# Redesigning a minibinder against a HIRAN domain-containing protein

The target was a HIRAN domain-containing protein from Alkalibacterium.

Target sequence: MGLFDIFKSKKSDSVSRDSSKSESSDEYAVKHELQITDKDLKADEETVDKIVEQMVEEDPFKNFYSGKTKDDFTPLLKQAFKYETITTVNVDFVNKAKGKTLVKIENITLGYLPEELAKTVQSYQDSYLLTAFVYVTGGPYMMYDRKQDAVIEDEVPFGLNIYVQFT

Starting binder sequence: MIRKIIEAIREALEFLPPEYEEEKERVEKALREIGENPDKVTKKDLKDALLELVKIFFKEKEPEILAIILFAVEKIKQ

In silico complex, binder last:
């Protein structure tokens, strides 16, 4: 939730920055960016949980809670999710018949992109290289509870944020 | 191909903020070992290094540097 909010505000503003002229190599210029979620694909909860399990197993760093312990949570650092740093680059967008695009993460099928999103992705792939990576969202978390003046632990359902660049 | 991947990693390392000195040293050590034994490079070793950089540059909001890293990932997938 907290990391998602920071990312959301910054990425929504990137459209104007994507039009800016970078003096770096043209082969690395980012032309388009998309953020896709498991909810956009209407993926079922069991499939999301299975993908999260595999992502955690395969992540060599397993930096749970971003390396924080209970002592690190204060009114200023309110919350951290256990799996908020868990990431994979093992993401595949597979174009199928009738303009469909299948998404696989860690070799597990997540689902098909919605029709409009599949059109957008395929349109960008005509000119640009698609790259992507995935973060885990939700799950177990710790937070500072002002009423108790203490750290509490709870959880929310897992999700997946799929970040896509076209270059 | 491995040479281009190593060059991409080295380029990205030049943009690491100072607080990532431990991560930089870890990746540089991995690159040095690869340079000494280039025929023994595994895809997993390179992928792990690239994944660490993906996490850093995503957090630091550096999409152009991230593109370099993800391009290297695509070469490994090949």
């Amino acid at each position: 939730m907290g990391l998602f909010d920071i990312f959301k505000s910054k990425k929504s503003d990137s459209v104007s920055r994507d039009s800016s002229k970078s003096e770096s190599s043209d082969e690395y210029a980012v032309k388009h960016e998309l953020q896709i979620t498991d909810k956009d694909l209407k993926a079922d909860e069991e499939t999301v949980d299975k993908i999260v399990e595999q992502m955690v197993e395969e992540d060599p760093f397993k930096n749970f809670y971003s390396g924080k312990t209970k002592d690190d949570f204060t009114p200023l650092l309110k919350q951290a999710f256990k799996y908020e740093t868990i990431t994979t680059v093992n993401v595949d967008f597979v174009n199928k018949a009738k303009g469909k695009t299948l998404v696989k993460i860690e070799n597990i099928t997540l689902g098909y992109l919605p029709e409009e999103l599949a059109k957008t992705v395929q349109s960008y792939q005509d000119s640009y290289l698609l790259t992507a990576f995935v973060y885990v969202t939700g799950g177990p978390y710790m937070m500072y509870d002002r009423k108790q003046d203490a750290v509490i632990e709870d959880e929310v359902p897992f999700g997946l944020n799929i970040y896509v660049q076209f270059t | 191909m491995i040479r281009k991947i190593i060059e991409a990693i080295r380029e990205a390392l030049e943009f690491l903020p100072p607080e990532y000195e431990e991560e930089k040293e870890r990746v540089e050590k991995a690159l040095r070992e690869i340079g000494e034994n280039p025929d023994k490079v595994t895809k997993k070793d390179l992928k792990d290094a690239l994944l660490e950089l993906v996490k850093i540059f995503f957090k630091e909001k550096e999409p152009e540097i991230l593109a370099i890293i993800l391009f290297a990932v695509e070469k490994i997938k090949q």

Every structure and outcome here was computed, with nothing measured at the bench.

Trial 1. The L66S/V73M variant was predicted to bind far worse than the starting design, which served as the baseline. In helix 4 of the binder, L66 had rested against target F133 and V73 against target V89. The variant could not be placed reliably on the target. Serine offers little to an aromatic ring and methionine needs more room than valine, so either replacement could have been responsible.

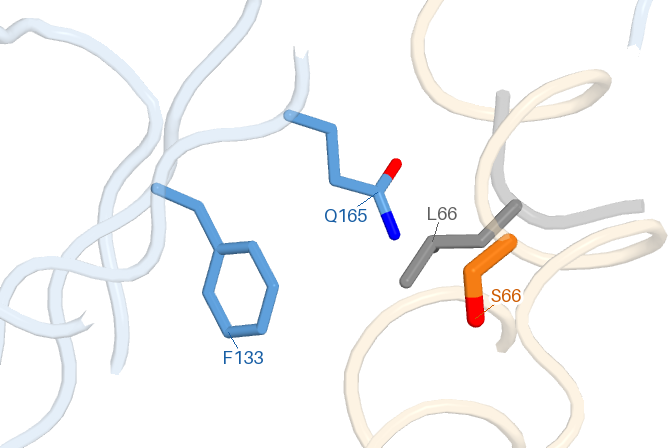
L66S near target F133 and Q165, with the old side chain in gray, the new one in orange and target residues in blue. These views use one predicted model apiece and draw its polar contacts as dashes; the description keeps to bonds found in a majority of the models.

Trial 2. With F58M/L70D in place, predicted binding fell steeply. Binder F58, in helix 3, had met the target's aromatic trio of F133, Y135 and Y163, while binder L70, in helix 4, lay on target T131 and F133. No dependable binding geometry emerged. Burying an aspartate is costly and may explain this, although the ring at position 58 was lost too.

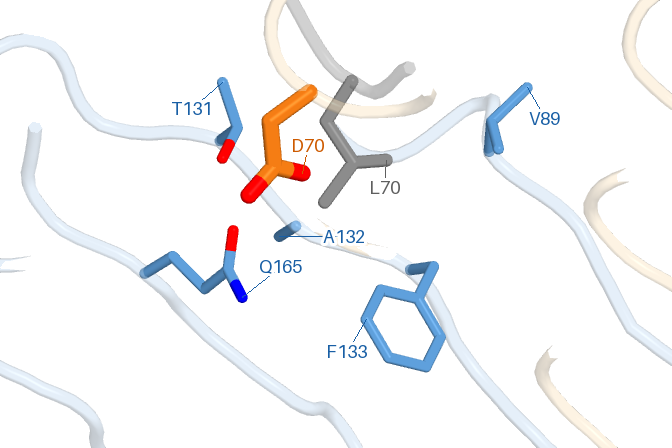
L70D near target T131, A132 and F133, with the variant overlaid on the earlier design's pose.

Trial 3. When L51N/E64I was made, binding was expected to be poorer. Binder L51, in helix 3, had nestled among target P60, F61, T87 and T88. Asparagine hydrogen-bonded to target T87 but left P60 and F61. In helix 4, E64 had touched target V30, whereas isoleucine only grazed target Y28. The binder shifted, and its L70 came off target F133. The new hydrogen bonds apparently did not repay the lost packing.

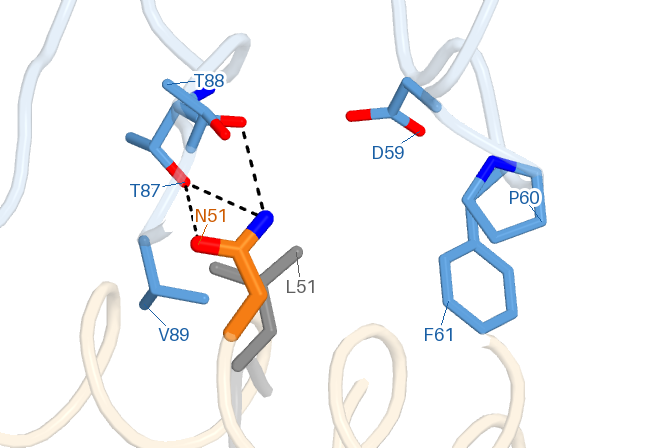
L51N among target P60, F61, T87, T88 and V89.

Trial 4. The binder was modified through E64F/F71I, and its predicted affinity held steady. Binder position 64 traded target V30 for K10. In helix 4, F71 had spanned target Y28 and L129, and isoleucine kept only L129. Neither original side chain seemed indispensable, though a gain could have masked a loss.

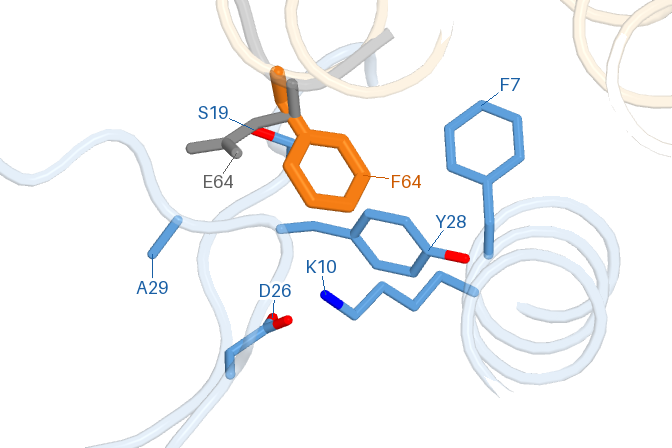
E64F near target K10 and Y28, with the old binder overlaid on the new pose.

Trial 5. Computed affinity following E52D/L70I turned out far lower. Binder E52, in helix 3, had leaned on target F61, and L70 on target T131 and F133. Both replacements look conservative, yet the variant had no convincing placement. Aspartate shortens the side chain and isoleucine branches close to the backbone; both also suit a helix less well than the originals.

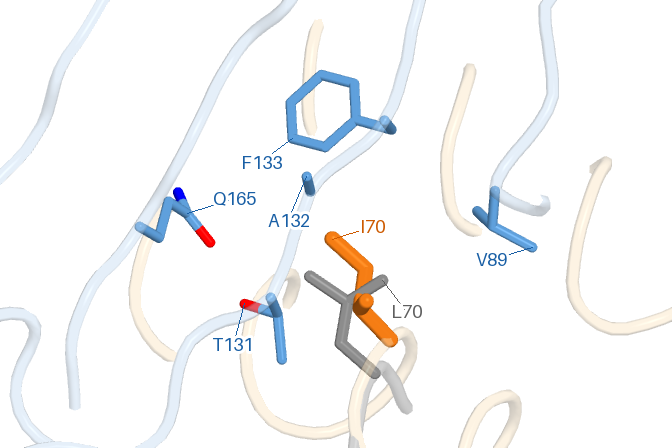
L70I beside target T131, A132 and F133.

Trial 6. The E64R/V73R variant probably bound far worse, going by the prediction. The original binder residues had touched target V30 and V89 respectively, but with two arginines the complex could not be modelled with confidence. Position 64 had accepted a different large residue in trial 4, which cast some suspicion on the long, charged side chain at 73.

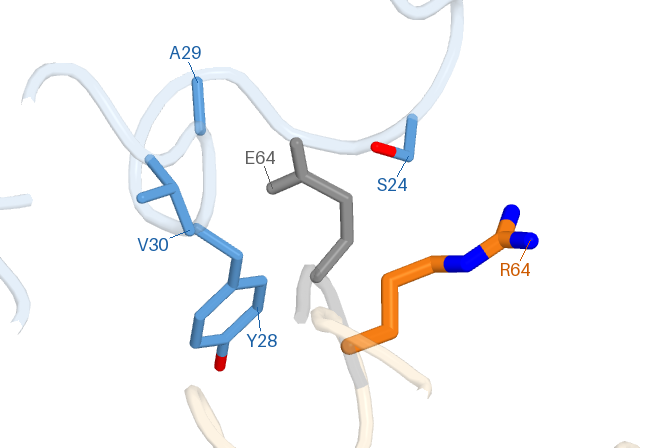
E64R near target Y28, A29 and V30, with the variant overlaid on the earlier design's pose.

Trial 7. With P63D/L66V in place, modelled binding dropped sharply. Binder P63, in helix 4, had made a backbone hydrogen bond to target Q165. Aspartate preserved it but brought a negative charge close to target E33. Valine at binder position 66 lost target F133 and only brushed Y163 and Q165. Repulsion and reduced packing were both plausible causes.

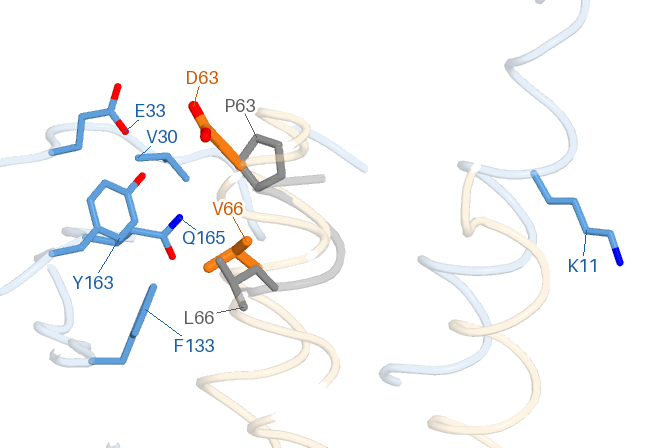
P63D and L66V near target E33, F133, Y163 and Q165.

Trial 8. Once L51F/K61Q was made, binding was expected to be much poorer. Phenylalanine at binder position 51 kept target P60 and T88 and reached D59 and V89, but gave up F61 and T87. Binder position 61, in a loop, made no lasting contact before or after. The likelier explanation was that the ring fitted leucine's niche badly.

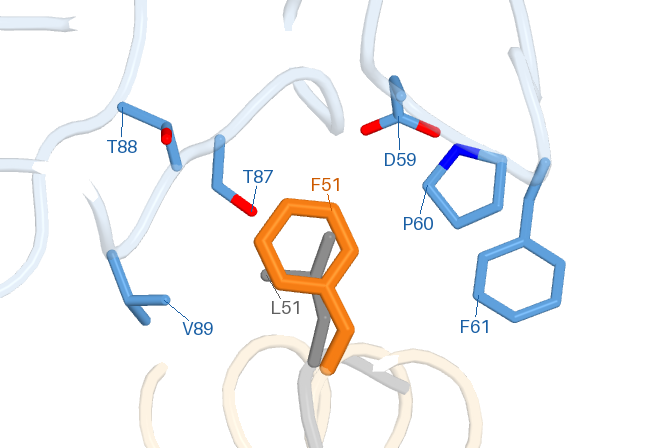
L51F among target D59, P60, F61, T87, T88 and V89.

Trial 9. After modification through F58G/A67L, the binder's predicted affinity fell a long way, and its placement became uncertain. Glycine removed the ring that had met target F133, Y135 and Y163, and it also tends to weaken helices. Binder A67, in helix 4, had sat just within reach of target Y28, V30, Q165 and T167, where leucine may have been too bulky.

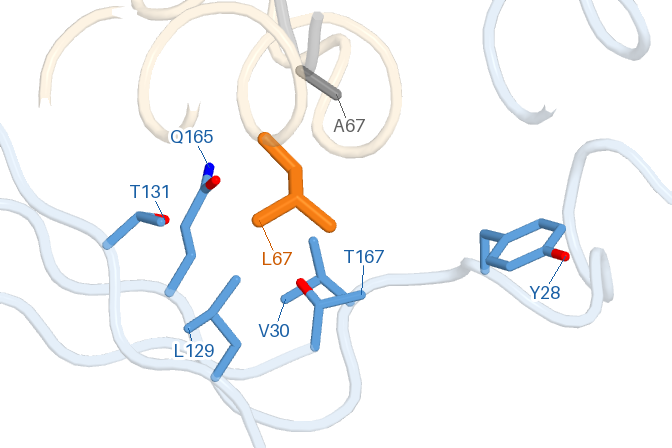
A67L near target Y28, V30, Q165 and T167.

Trial 10. Predicted affinity following D48T/P63A came out lower. Binder D48, in helix 3, had touched target P60, and threonine added F61. Alanine at binder position 63 retained the backbone hydrogen bond to target Q165. Elsewhere, binder R26 reached target F61, while binder L70 slipped off target F133. That loss may have mattered, but the contacts at the replaced positions did not explain the decline.

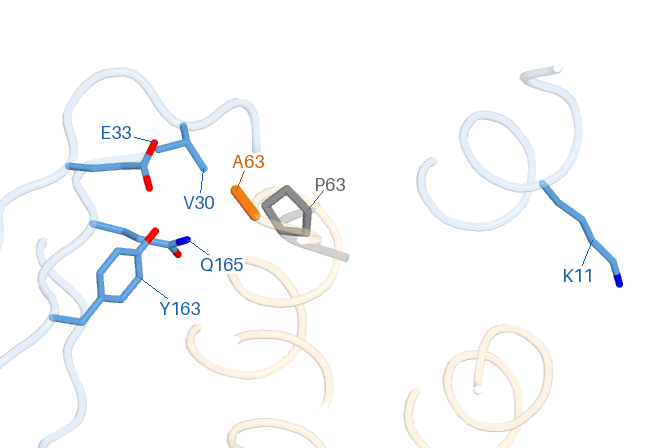
P63A near target E33, Y163 and Q165.

Trial 11. The L66F/K77Q variant was predicted to bind far worse, and no trustworthy complex was obtained. Binder L66 had lain on target F133, where a rigid ring may not have fitted. Binder K77, in helix 4, had hydrogen-bonded to the backbone of target V89 and V91, a job that the shorter, uncharged glutamine might do less well.

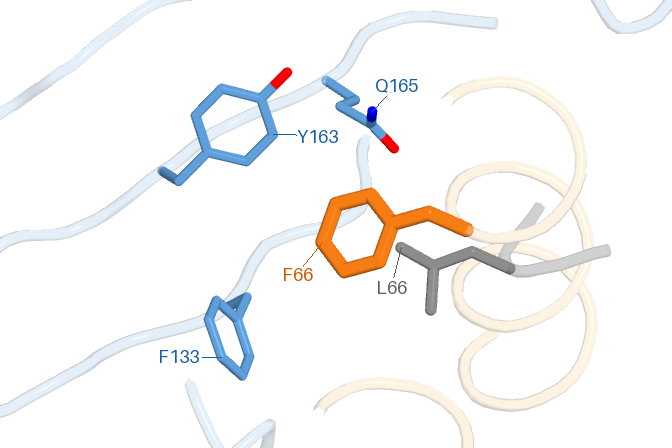
L66F beside target F133, Y163 and Q165.

Trial 12. With R26F/F71H in place, predicted binding rose. Binder R26, in helix 2, had lacked a consistent contact, whereas phenylalanine settled against target F61. Histidine at binder position 71 kept the packing on target Y28 and L129 and added a hydrogen bond to T167. Binder E11 and A12 also picked up contacts near the target's N terminus. Both new aromatic packing and a ring able to hydrogen-bond could have helped, and the pair was carried forward as the baseline.

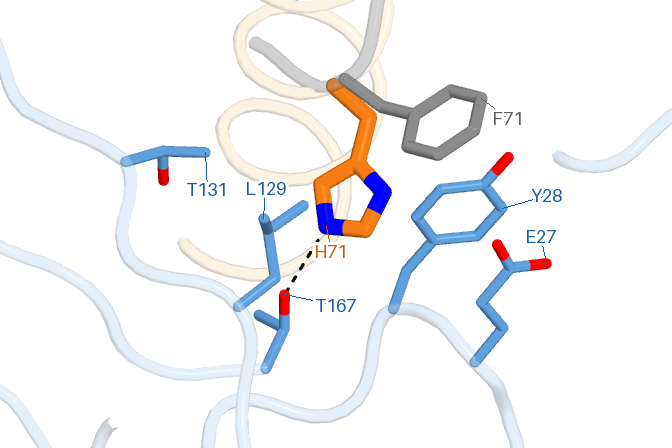
F71H among target Y28, L129 and T167.

Trial 13. When P63D/H71Q was made, binding was expected to be comparable, and the baseline stood. Glutamine at binder position 71 kept histidine's contacts and added a hydrogen bond to the backbone of target E27. Binder D63 again sat near target E33, and binder L66 moved from target F133 to Y163. Tolerance of P63D here hinted that L66V had been the larger problem in trial 7, though glutamine might have offset a penalty.

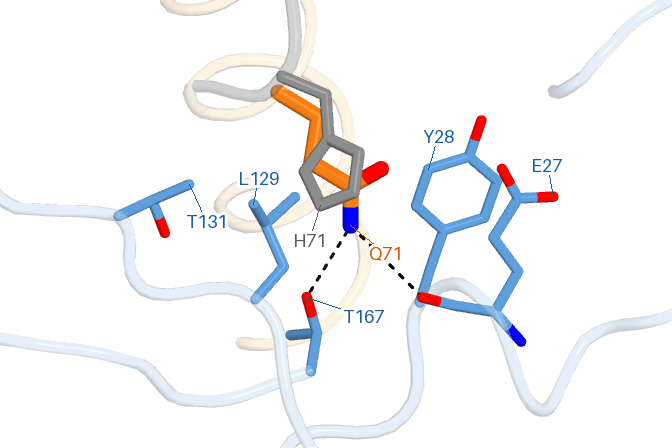
H71Q among target E27, Y28, L129 and T167.

Trial 14. The binder was altered through E52V/F58H, and its predicted affinity increased. Binder E52 had lain close to the like-charged target D59; valine removed that charge and still touched target F61. Histidine at binder position 58 maintained contact with target F133, Y135 and Y163, and binder K55 regained a hydrogen bond to the backbone of target T85. Relief of repulsion was a reasonable explanation, though neither replacement was tested alone. Both joined the baseline.

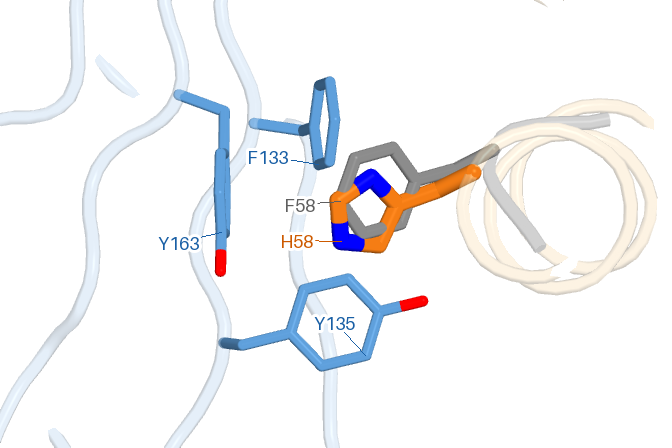
F58H against target F133, Y135 and Y163.

Trial 15. Computed affinity following K55R/A67R turned out lower. Binder K55, in helix 3, had formed a salt bridge with target D59 and hydrogen bonds to T85 and T87. Arginine kept the first two and bonded to the backbone of target F61, but left T87. At binder position 67, alanine had rested on target Y28, and arginine added contacts including a salt bridge with target D26. However, binder V52 lost target F61 and binder P63 lost target Q165, suggesting that the extra bulk disturbed the fit elsewhere.

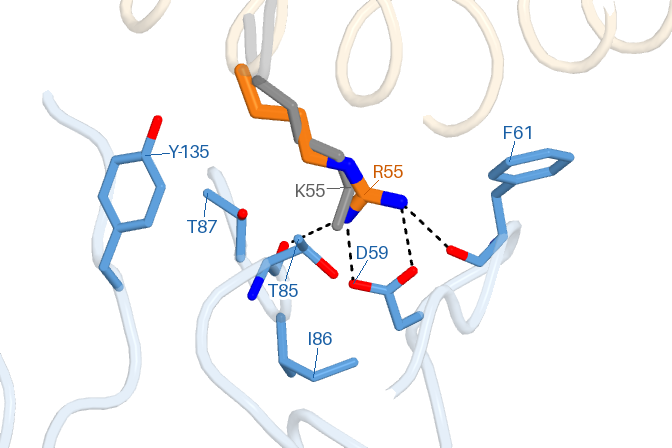
K55R near target D59, F61, T85 and T87.

Trial 16. The E11D/I68Y variant probably bound about as well as the baseline in the prediction, and was not kept. Binder E11, in helix 1, had touched target F7, while aspartate only skimmed G2 and L3. Binder I68, in helix 4, had met target F4, F7 and Y28; tyrosine met L3 and Y28. Binder K44 gained a salt bridge with target E58. Contacts with the target's N terminus appeared fairly interchangeable.

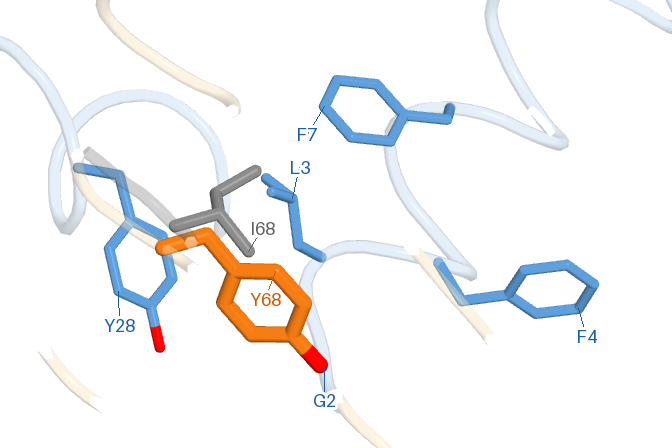
I68Y near target L3, F4, F7 and Y28.

Trial 17. With K61E/A67S in place, predicted binding stayed level, leaving the baseline unchanged. Binder position 61 still had no regular partner after its charge was reversed. At binder position 67, serine exchanged alanine's packing on target Y28 for a hydrogen bond to that residue's backbone. A small polar side chain seemed to fit.

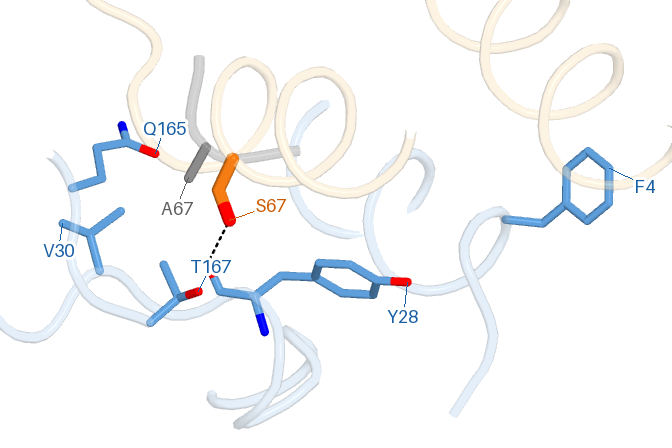
A67S near target Y28, V30 and T167.

Trial 18. Once E14D/A67R was made, binding was expected to be weaker. Binder position 14, in helix 1, had no persistent contact in either form. Arginine at binder position 67 left target Y28 and scarcely reached T167. As in trial 15, binder V52 and P63 lost their contacts with target F61 and Q165. The repeated pattern pointed to A67R, probably because of its size.

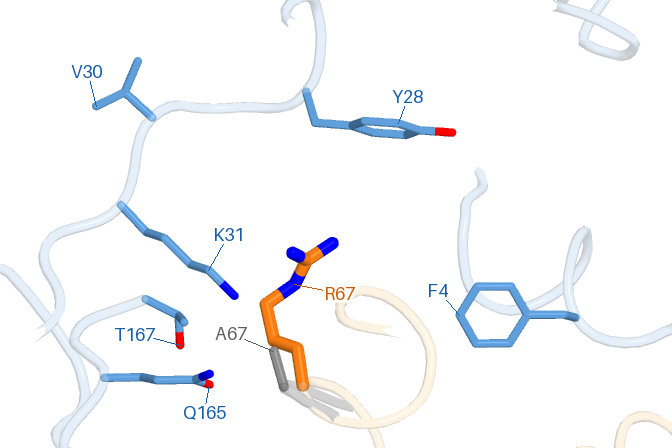
A67R near target Y28, V30, Q165 and T167.

The best design came from trial 14 and carried R26F/E52V/F58H/F71H. It was predicted to bind far better than the starting design, with a confidently modelled interface.

Final binder sequence: MIRKIIEAIREALEFLPPEYEEEKEFVEKALREIGENPDKVTKKDLKDALLVLVKIFHKEKEPEILAIILHAVEKIKQ

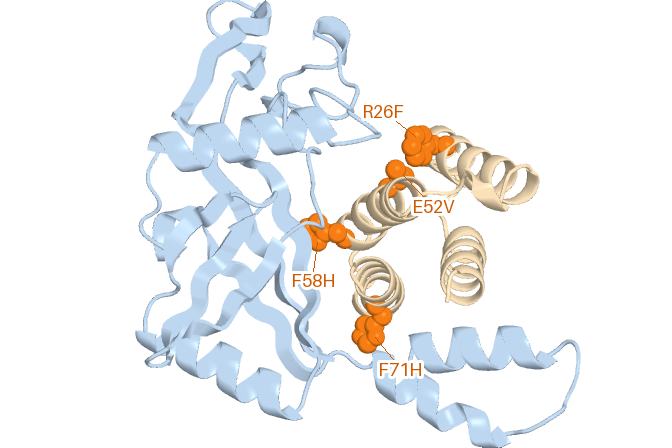
The final complex, with the target in pale blue, the binder in pale orange and side chains that differ from the start as orange spheres.

The predictions favored a closely fitted, largely nonpolar core on binder helices 3 and 4. That meant leucine at 51 against target P60, T87 and T88, leucines at 66 and 70 against target F133, and valine at 73 against target V89. Position 58 suited a ring, histidine or phenylalanine, facing target F133, Y135 and Y163. Because replacements came in pairs, each of these preferences is an inference.

Around that core, the favored binder offered F26 and an uncharged V52 to target F61, and a side chain at 71 that could both pack on target Y28 and L129 and hydrogen-bond to T167. It retained K55 for target D59, K77 for the backbone of target V89 and V91, and P63 with its backbone bond to target Q165. The predictions argued against resizing the core leucines, putting charge at 70 or 73, or placing anything bulky at 67, where alanine or serine sufficed.